Side-chain swaps in a nanobody against a Rhizobium jaguaris DUF302 protein

The target was the DUF302 domain-containing protein from Rhizobium jaguaris.

Target sequence: MGYYFSKTIACSFDEAIKRTTEALKKAGFGIITEIDVKETLKQKLNVDFRNYHILGACNPMMAREALEIEDKIGTMLPCNVIVQDAGDGKIEIAAIDPVASMQAVDNPALRDPAGKIRAMLQTVVDEI

Starting nanobody, numbered sequentially rather than by an antibody scheme: EVQLVESGGGLVQAGGSLRLSCVASGILDKDAVLAWYRQPPGNERDWVATIVLIFPNYADSVKGRFTVSRDNAKNTLYLQMNSLEPEDTATYYCWDILRKIWGQGTLVTVSS

Computed backbone of the complex, before any changes:
């Protein structure tokens, strides 16, 4: 059982970020956080790391609904999507499976919202 | 089965405004993700705007000029188009992302 959906595409890293960002926006997600892991590791540890971004995607209606159902669920929000160098001119995009991540939260009322976000993220990844 | 029907298209001079409507002929979930796309003559469909509840996202080419909104009581999605340019000429479609249902389209022609 996996915790993510992924797709590998052949393009530049910057183009992959652009395509991922556009696919998320088209699907109704806002991108509220971005972490440049390569830059962060260079700055903090002076270590060279591959291109790797973490994008925090938020569907505001679903986030509000989830927070009303389970007030501590914000520890698992926003839904993260990563974009990383996969070698050989290829880039991997992977999105969290919120149904899998919320298994630690034994609250049945989250099942419908998590299932809808899963379906939306599957569509995003498929359409990149 | 939900059907989507667009209306409000027409001929307008550059700098003008139009409001498009998309009426659903069934029950839309309040959490439906609805979008506007447009297809310029001889080109592929381009994304215009998406709305979830009251939170819109816009393509860069229309941001600041177009406003998407939704009226759940009327089962209707709107696109307010201001400061229209000839490049906005296209057939405009509404799209239900989760159900993968397109409307029939409404033609907007912007003359210079």
């Amino acid at each position: 059982m996996g915790y993510y959906f992924s797709k590998t595409i052949a393009c530049s890293f910057d183009e992959a970020i652009k395509r991922t960002t556009e696919a998320l926006k088209k699907a109704g997600f806002g991108i509220i956080t971005e972490i440049d892991v390569k830059e962060t590791l260079k700055q903090k540890l002076n270590v060279d790391f591959r291109n790797y971004h973490i994008l925090g995607a938020c569907n505001p209606m679903m986030a509000r609904e989830a927070l009303e159902i389970e007030d501590k669920i914000g520890t698992m929000l926003p839904c993260n999507v990563i974009v990383q160098d996969a070698g050989d001119g290829k880039i991997e995009i992977a999105a969290i499976d919120p149904v899998a991540s919320m298994q630690a939260v034994d609250n049945p009322a989250l099942r419908d919202p998590a299932g809808k976000i899963r379906a939306m993220l599957q569509t995003v990844v498929d359409e990149i | 089965e939900v059907q989507l029907v667009e209306s409000g298209g027409g001929l307008v001079q550059a700098g003008g405004s139009l409001r498009l409507s998309c009426v659903a002929s069934g029950i839309l979930d309040k959490d439906a993700v609805l979008a506007w796309y447009r297809q310029p003559p001889g080109n592929e469909r381009d994304w215009v705007a998406t709305i979830v509840l009251i939170f819109p996202n816009y393509a860069d080419s229309v941001k600041g000029r177009f406003t998407v909104s939704r009226d759940n009581a009327k089962n209707t999605l709107y696109l307010q188009m201001n400061s229209l340019e000839p490049e906005d000429t296209a057939t405009y479609y509404c799209w239900d992302i989760l159900r993968k249902i397109w409307g029939q389209g409404t033609l907007v022609t912007v003359s210079s």

Nothing here was measured: all structures and outcomes came from computational prediction.

1. D31->L came out behind the starting design in the prediction. In the binder's CDR1, D31 had rested against target M61 and K116 and formed a salt bridge with the lysine. Leucine is similar in size but uncharged, and the variant could not be placed reliably on the target. Loss of the charge pair was the likely cause. The starting design remained the parent, the design on which the next swaps were made.

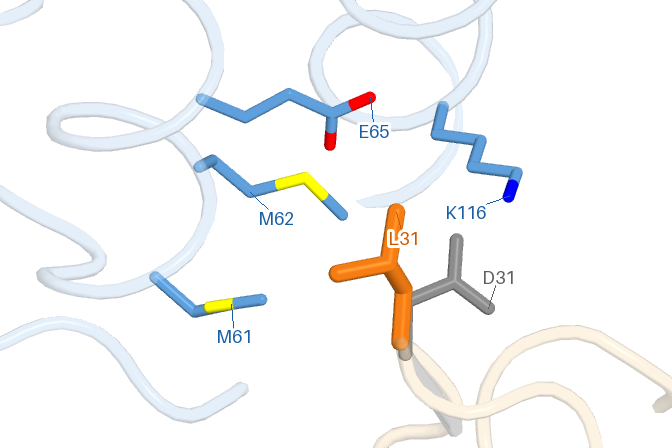
D31->L near target M61, M62, E65 and K116, with the old side chain in gray, the new one in orange and target residues in blue. These views use one predicted model apiece and draw its polar contacts as dashes; the text goes by what most predictions agree on, which may be fewer bonds.

2. I54->T + F55->Y was strongly favored by the calculation and became the parent. In CDR2, F55 had lain against target P60, and Y55 reached both P60 and M61. I54 had no consistent partner, while T54 just grazed target M61. Elsewhere, binder D60 gained a salt bridge to target K25, binder V52 moved from target G28 to M62, and binder I97 moved from target A27 to T123. Tyrosine preserves the ring while adding a polar tip, and threonine may have suited a mostly exposed site, but neither swap could be credited alone.

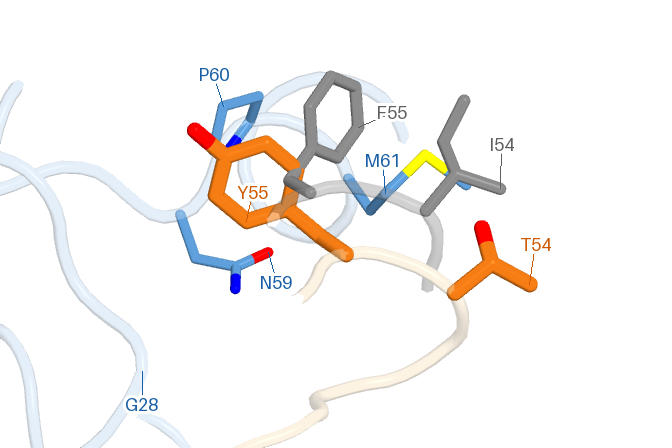
I54->T + F55->Y with target G28, N59, P60 and M61.

3. V33->T + L98->V was expected to be a much weaker binder than the parent. V33 in CDR1 had touched target M120, and L98 in CDR3 had lain along target K116, A119 and M120, a helical surface. The variant had no dependable binding pose. Threonine puts a hydroxyl where valine has a methyl, and valine has less reach than leucine, so either swap may have spoiled the nonpolar cover over the methionine.

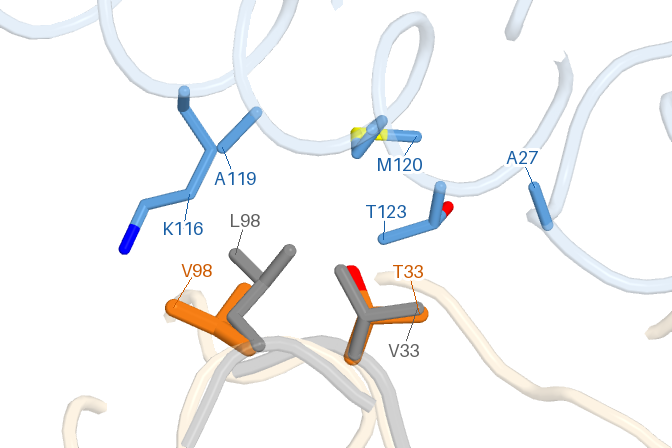
V33->T + L98->V overlaid on the parent's pose, with target A27, K116, A119, M120 and T123.

4. T50->Y fell far behind in the prediction. The small CDR2 threonine had sat against target K26 and hydrogen-bonded to its backbone. With tyrosine, the calculation settled on no convincing arrangement of the complex. A side chain as short as threonine's must be close to the target's main chain to bond with it, so the large ring probably had no room.

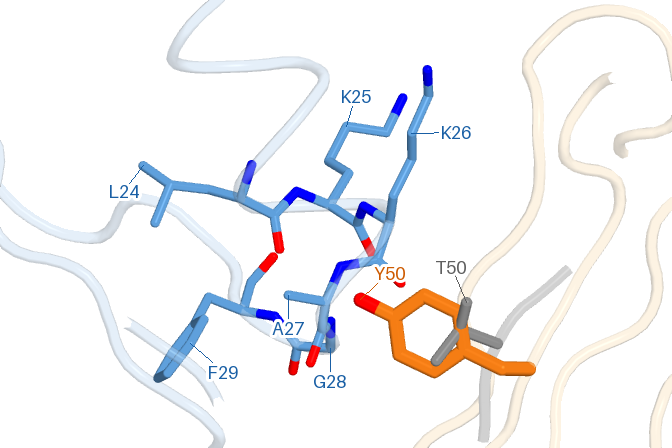
T50->Y overlaid on the parent's pose, beside target residues L24 through F29.

5. N57->D was heavily disfavored by the calculation. N57 in CDR2 had hydrogen-bonded to the backbone of target K25 and F29 and touched K25 and G28. D57 stayed against K25 and gained a salt bridge to it, but lost both backbone bonds. Like charges also drew close, with binder D31 near target E65 and binder K63 near target K25. Asparagine's amide can donate hydrogen bonds and aspartate's carboxylate cannot, which suggested that the backbone bonds were worth more than the new charge pair.

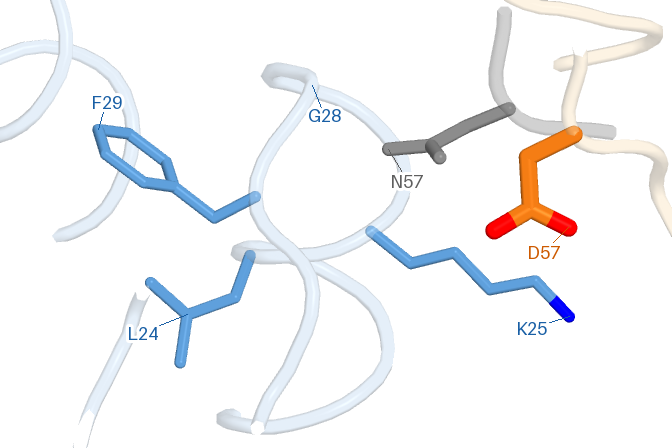
N57->D with target L24, K25, G28 and F29.

6. D31->S gave a design predicted to bind much more weakly. Serine still touched target K116 but could not reproduce aspartate's salt bridge, and binder L98 lost its contacts with target K116 and M120. A small polar group was apparently too little to replace the charge, and the effect seemed to extend to CDR3.

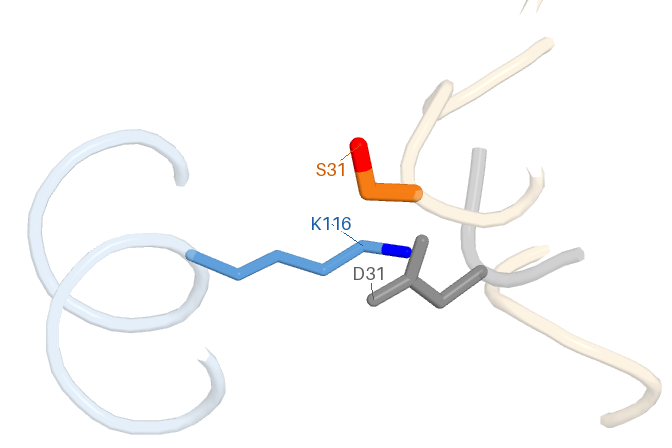
D31->S beside target K116.

7. Y55->F + N57->A + K100->Q came out far behind in the prediction. In the parent, Y55 had covered target P60 and M61, N57 had bonded to the backbone of target K25 and F29, and K100 in CDR3 had only brushed target D126. No trustworthy pose emerged for the variant. Given trial 5, removal of the asparagine's amide was a reasonable suspect, although the other swaps could have contributed.

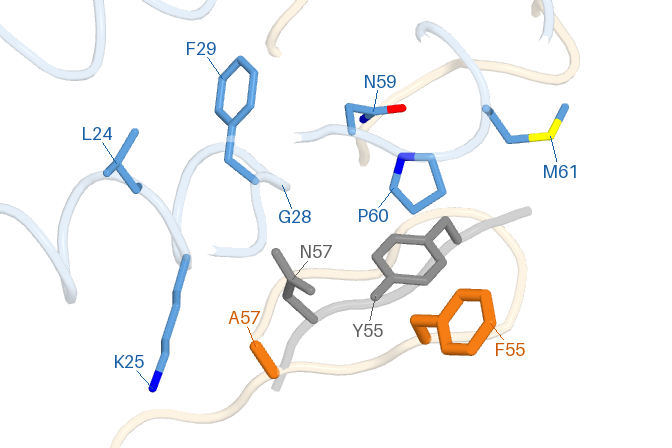
Y55->F and N57->A with target residues including K25, F29, P60 and M61.

8. D31->E + Y58->N + I97->G was strongly disfavored by the calculation. Binder D31 had paired with target K116, binder Y58 had made glancing contact with target K25, and binder I97 had leaned on target T123. The variant's placement was too uncertain to assign new contacts. Glutamate retains the charge on a longer arm, while glycine removes a nonpolar side chain and loosens the backbone. Keeping an acid at position 31 did not protect this combination, but the loss could not be traced to one swap.

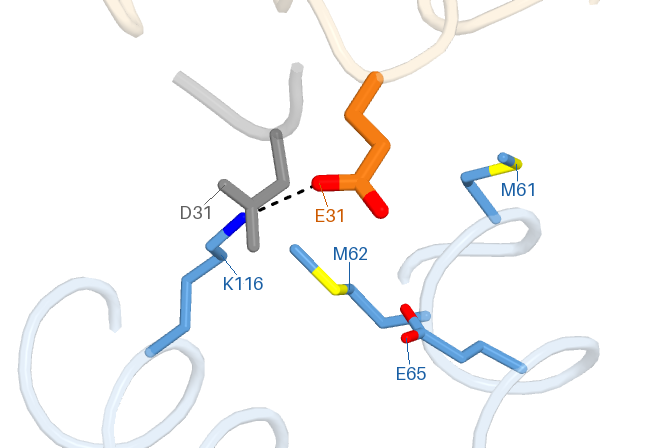
D31->E with target M61, M62, E65 and K116.

9. L53->Y came out ahead in the prediction and was carried forward. Leucine at this CDR2 position had contacted only target M61. Tyrosine kept that contact, extended to target M62 and hydrogen-bonded to target E65. The chemistry plausibly suited this helix, where adjacent methionines offered a surface for the ring and the nearby glutamate could accept a bond from the hydroxyl.

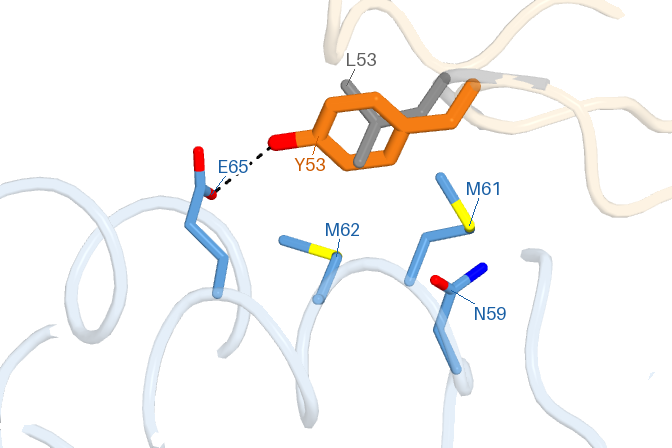
L53->Y with target N59, M61, M62 and E65.

10. D31->L, now made on the parent carrying Y53, was expected to be a far weaker binder. Leucine lay against target K116 without the salt bridge, and a new backbone hydrogen bond between binder Y58 and target K25 did not make up the difference. Together with trials 1 and 6, this suggested that merely touching the lysine was a poor substitute for pairing with its charge.

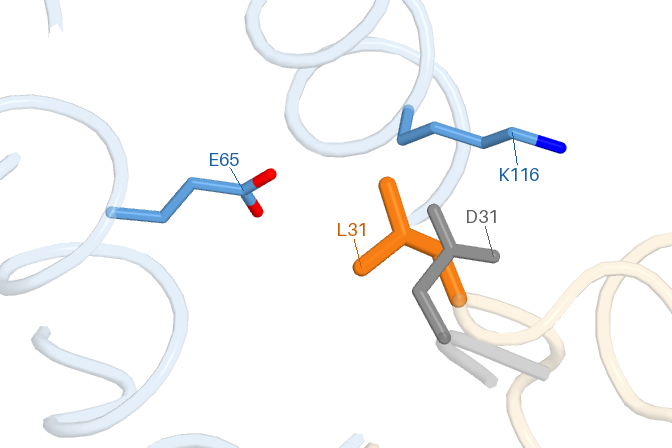
D31->L with target E65 and K116.

11. D31->Y + Y53->E + Y58->W was disfavored by the calculation. Y31 gave up the salt bridge but spread across target M62, E65, P113 and K116. E53 kept target M61 while losing M62 and the hydrogen bond to E65, and W58 found no lasting partner. Binder V52 gained target G28 and M61, binder I97 shifted from target T123 to A27, and binder L98 lost target A119. Replacing the donor to target E65 with another acid may have been costly, but the individual effects were not separated.

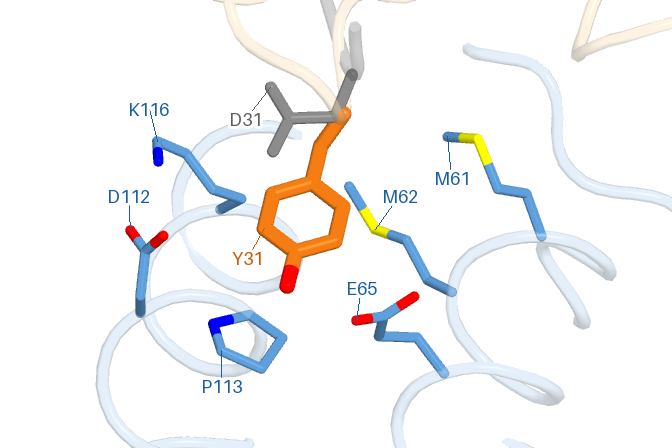
D31->Y with target M61, M62, E65, D112, P113 and K116.

12. D31->Y + Y53->G + I97->L was expected to be a stronger binder and became the parent. In place of the salt bridge, Y31 lay against target M61, M62, P113 and K116 and made the hydrogen bond to target E65 previously supplied by binder Y53. G53 only skimmed target M61, while L97 kept target T123 and added A27. The gain came despite binder D29 approaching the like-charged target D112. One reading was that Y31 took over the job of Y53, with glycine leaving it room, and so repaid the lost charge as leucine and serine had not. No variant isolated these swaps, so the credit belonged to the set.

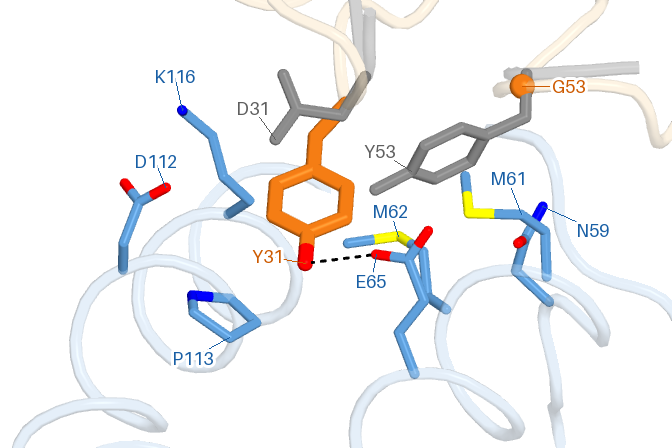
D31->Y and Y53->G with target residues including M61, M62, E65, P113 and K116.

13. V33->I + V52->D + Y55->D landed far behind the parent in the prediction. V33 had touched target A27 and M120, whereas I33 kept only M120. V52 had fitted against target N59 and M62, and D52 exchanged those contacts for a hydrogen bond to N59. D55 held on to target P60 but lost the tyrosine's contact with target G30. Stripping water from carboxylates beside a proline and methionine surface was probably expensive, though the bulkier I33 may also have mattered.

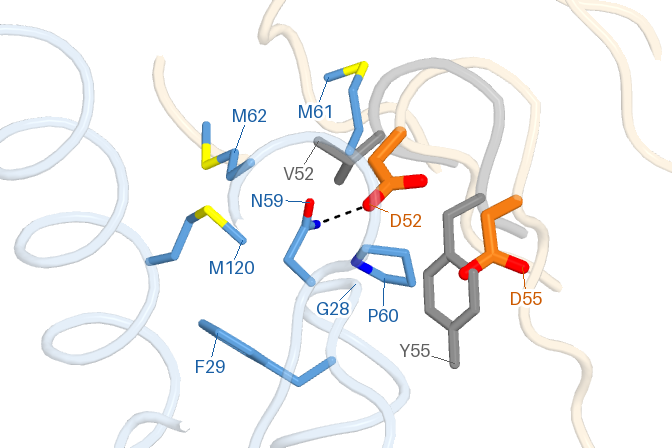
V52->D and Y55->D with target residues including N59, P60, M61 and M62.

14. P56->A + R99->K came out about level in the prediction, and the parent was kept. Neither position 56 in CDR2 nor position 99 in CDR3 had a persistent target contact before or after the swaps, which probably explained the tolerance. Binder L98 lost its contact with target K116 at no evident cost.

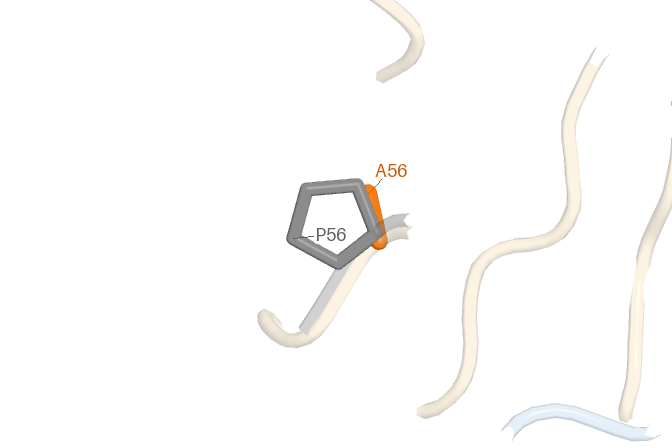
P56->A, with no target residue near enough to be drawn.

15. P56->A alone was neither favored nor disfavored to any clear degree by the calculation, and it was not carried forward. Alanine, like proline, stayed off the target. Binder Y58 gained a backbone hydrogen bond and binder D60 a salt bridge, both with target K25, while binder Y55 lost target G30 and binder L98 lost target K116. These shifts either cancelled or mattered little. Comparison with trial 14 implied that R99->K was also close to neutral.

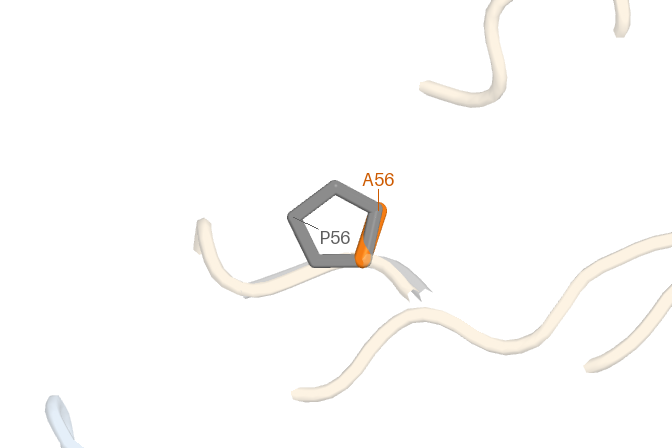
P56->A as a single swap, with no target residue within drawing range.

16. T50->I + L98->I + K100->E was predicted to be a much weaker binder. In the parent, T50 had bonded to the backbone of target K26, L98 had covered target K116, A119 and M120, and K100 had hydrogen-bonded to target T123. The variant yielded no credible pose. The swaps removed a hydroxyl, moved a side-chain branch point and reversed a charge, each at a contacting position, so any of them could have been responsible.

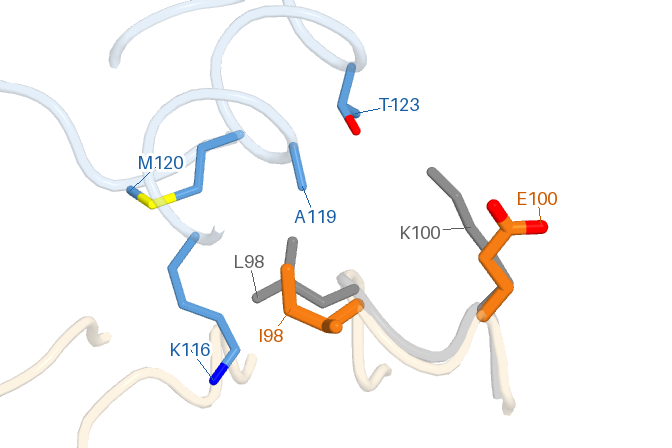
L98->I and K100->E overlaid on the parent's pose, with target K116, A119, M120 and T123.

The best design overall came from trial 12, and it was far ahead of the starting nanobody in the prediction, with a confidently modelled interface. Relative to the start, it carried D31->Y + L53->G + I54->T + F55->Y + I97->L.

Final sequence: EVQLVESGGGLVQAGGSLRLSCVASGILDKYAVLAWYRQPPGNERDWVATIVGTYPNYADSVKGRFTVSRDNAKNTLYLQMNSLEPEDTATYYCWDLLRKIWGQGTLVTVSS

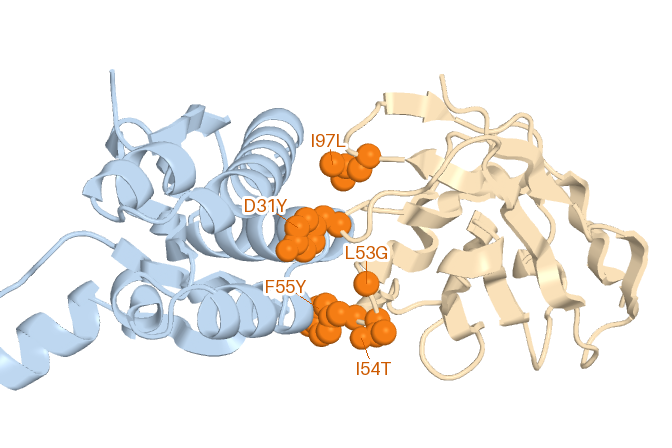
The whole final complex, with the target in pale blue, the binder in pale orange and side chains that differ from the start as orange spheres.

For this target, the predictions favored small, neutral hydrogen-bonding side chains at binder positions 50 and 57. T50 and N57 engaged the backbone of target K25, K26 and F29, with the binder's framework W47 resting on the two lysines. Across target N59 to E65, the favored arrangement used binder V52 and Y55 for nonpolar contact, plus a tyrosine that covered the methionines and bonded to E65. That tyrosine served from position 53 or, in the best design, from position 31 together with G53 and L97. Aliphatic binder residues V33, L97 and L98 covered target A27 and the helix face from K116 to T123. Around these, binder D29 and K30 formed salt bridges with target K116 and E65 respectively, and binder K100 bonded to target T123.

The clearest things to avoid in the binder, judged by single swaps in the predictions, were a bulky ring at 50, an acid at 57, and replacing D31 with a residue that lost the salt bridge while adding little else. With less certainty, because the swaps came in groups, the predictions also disfavored acids at 52, 53 and 55, a polar residue at 33, glycine at 97 and beta-branched replacements for L98.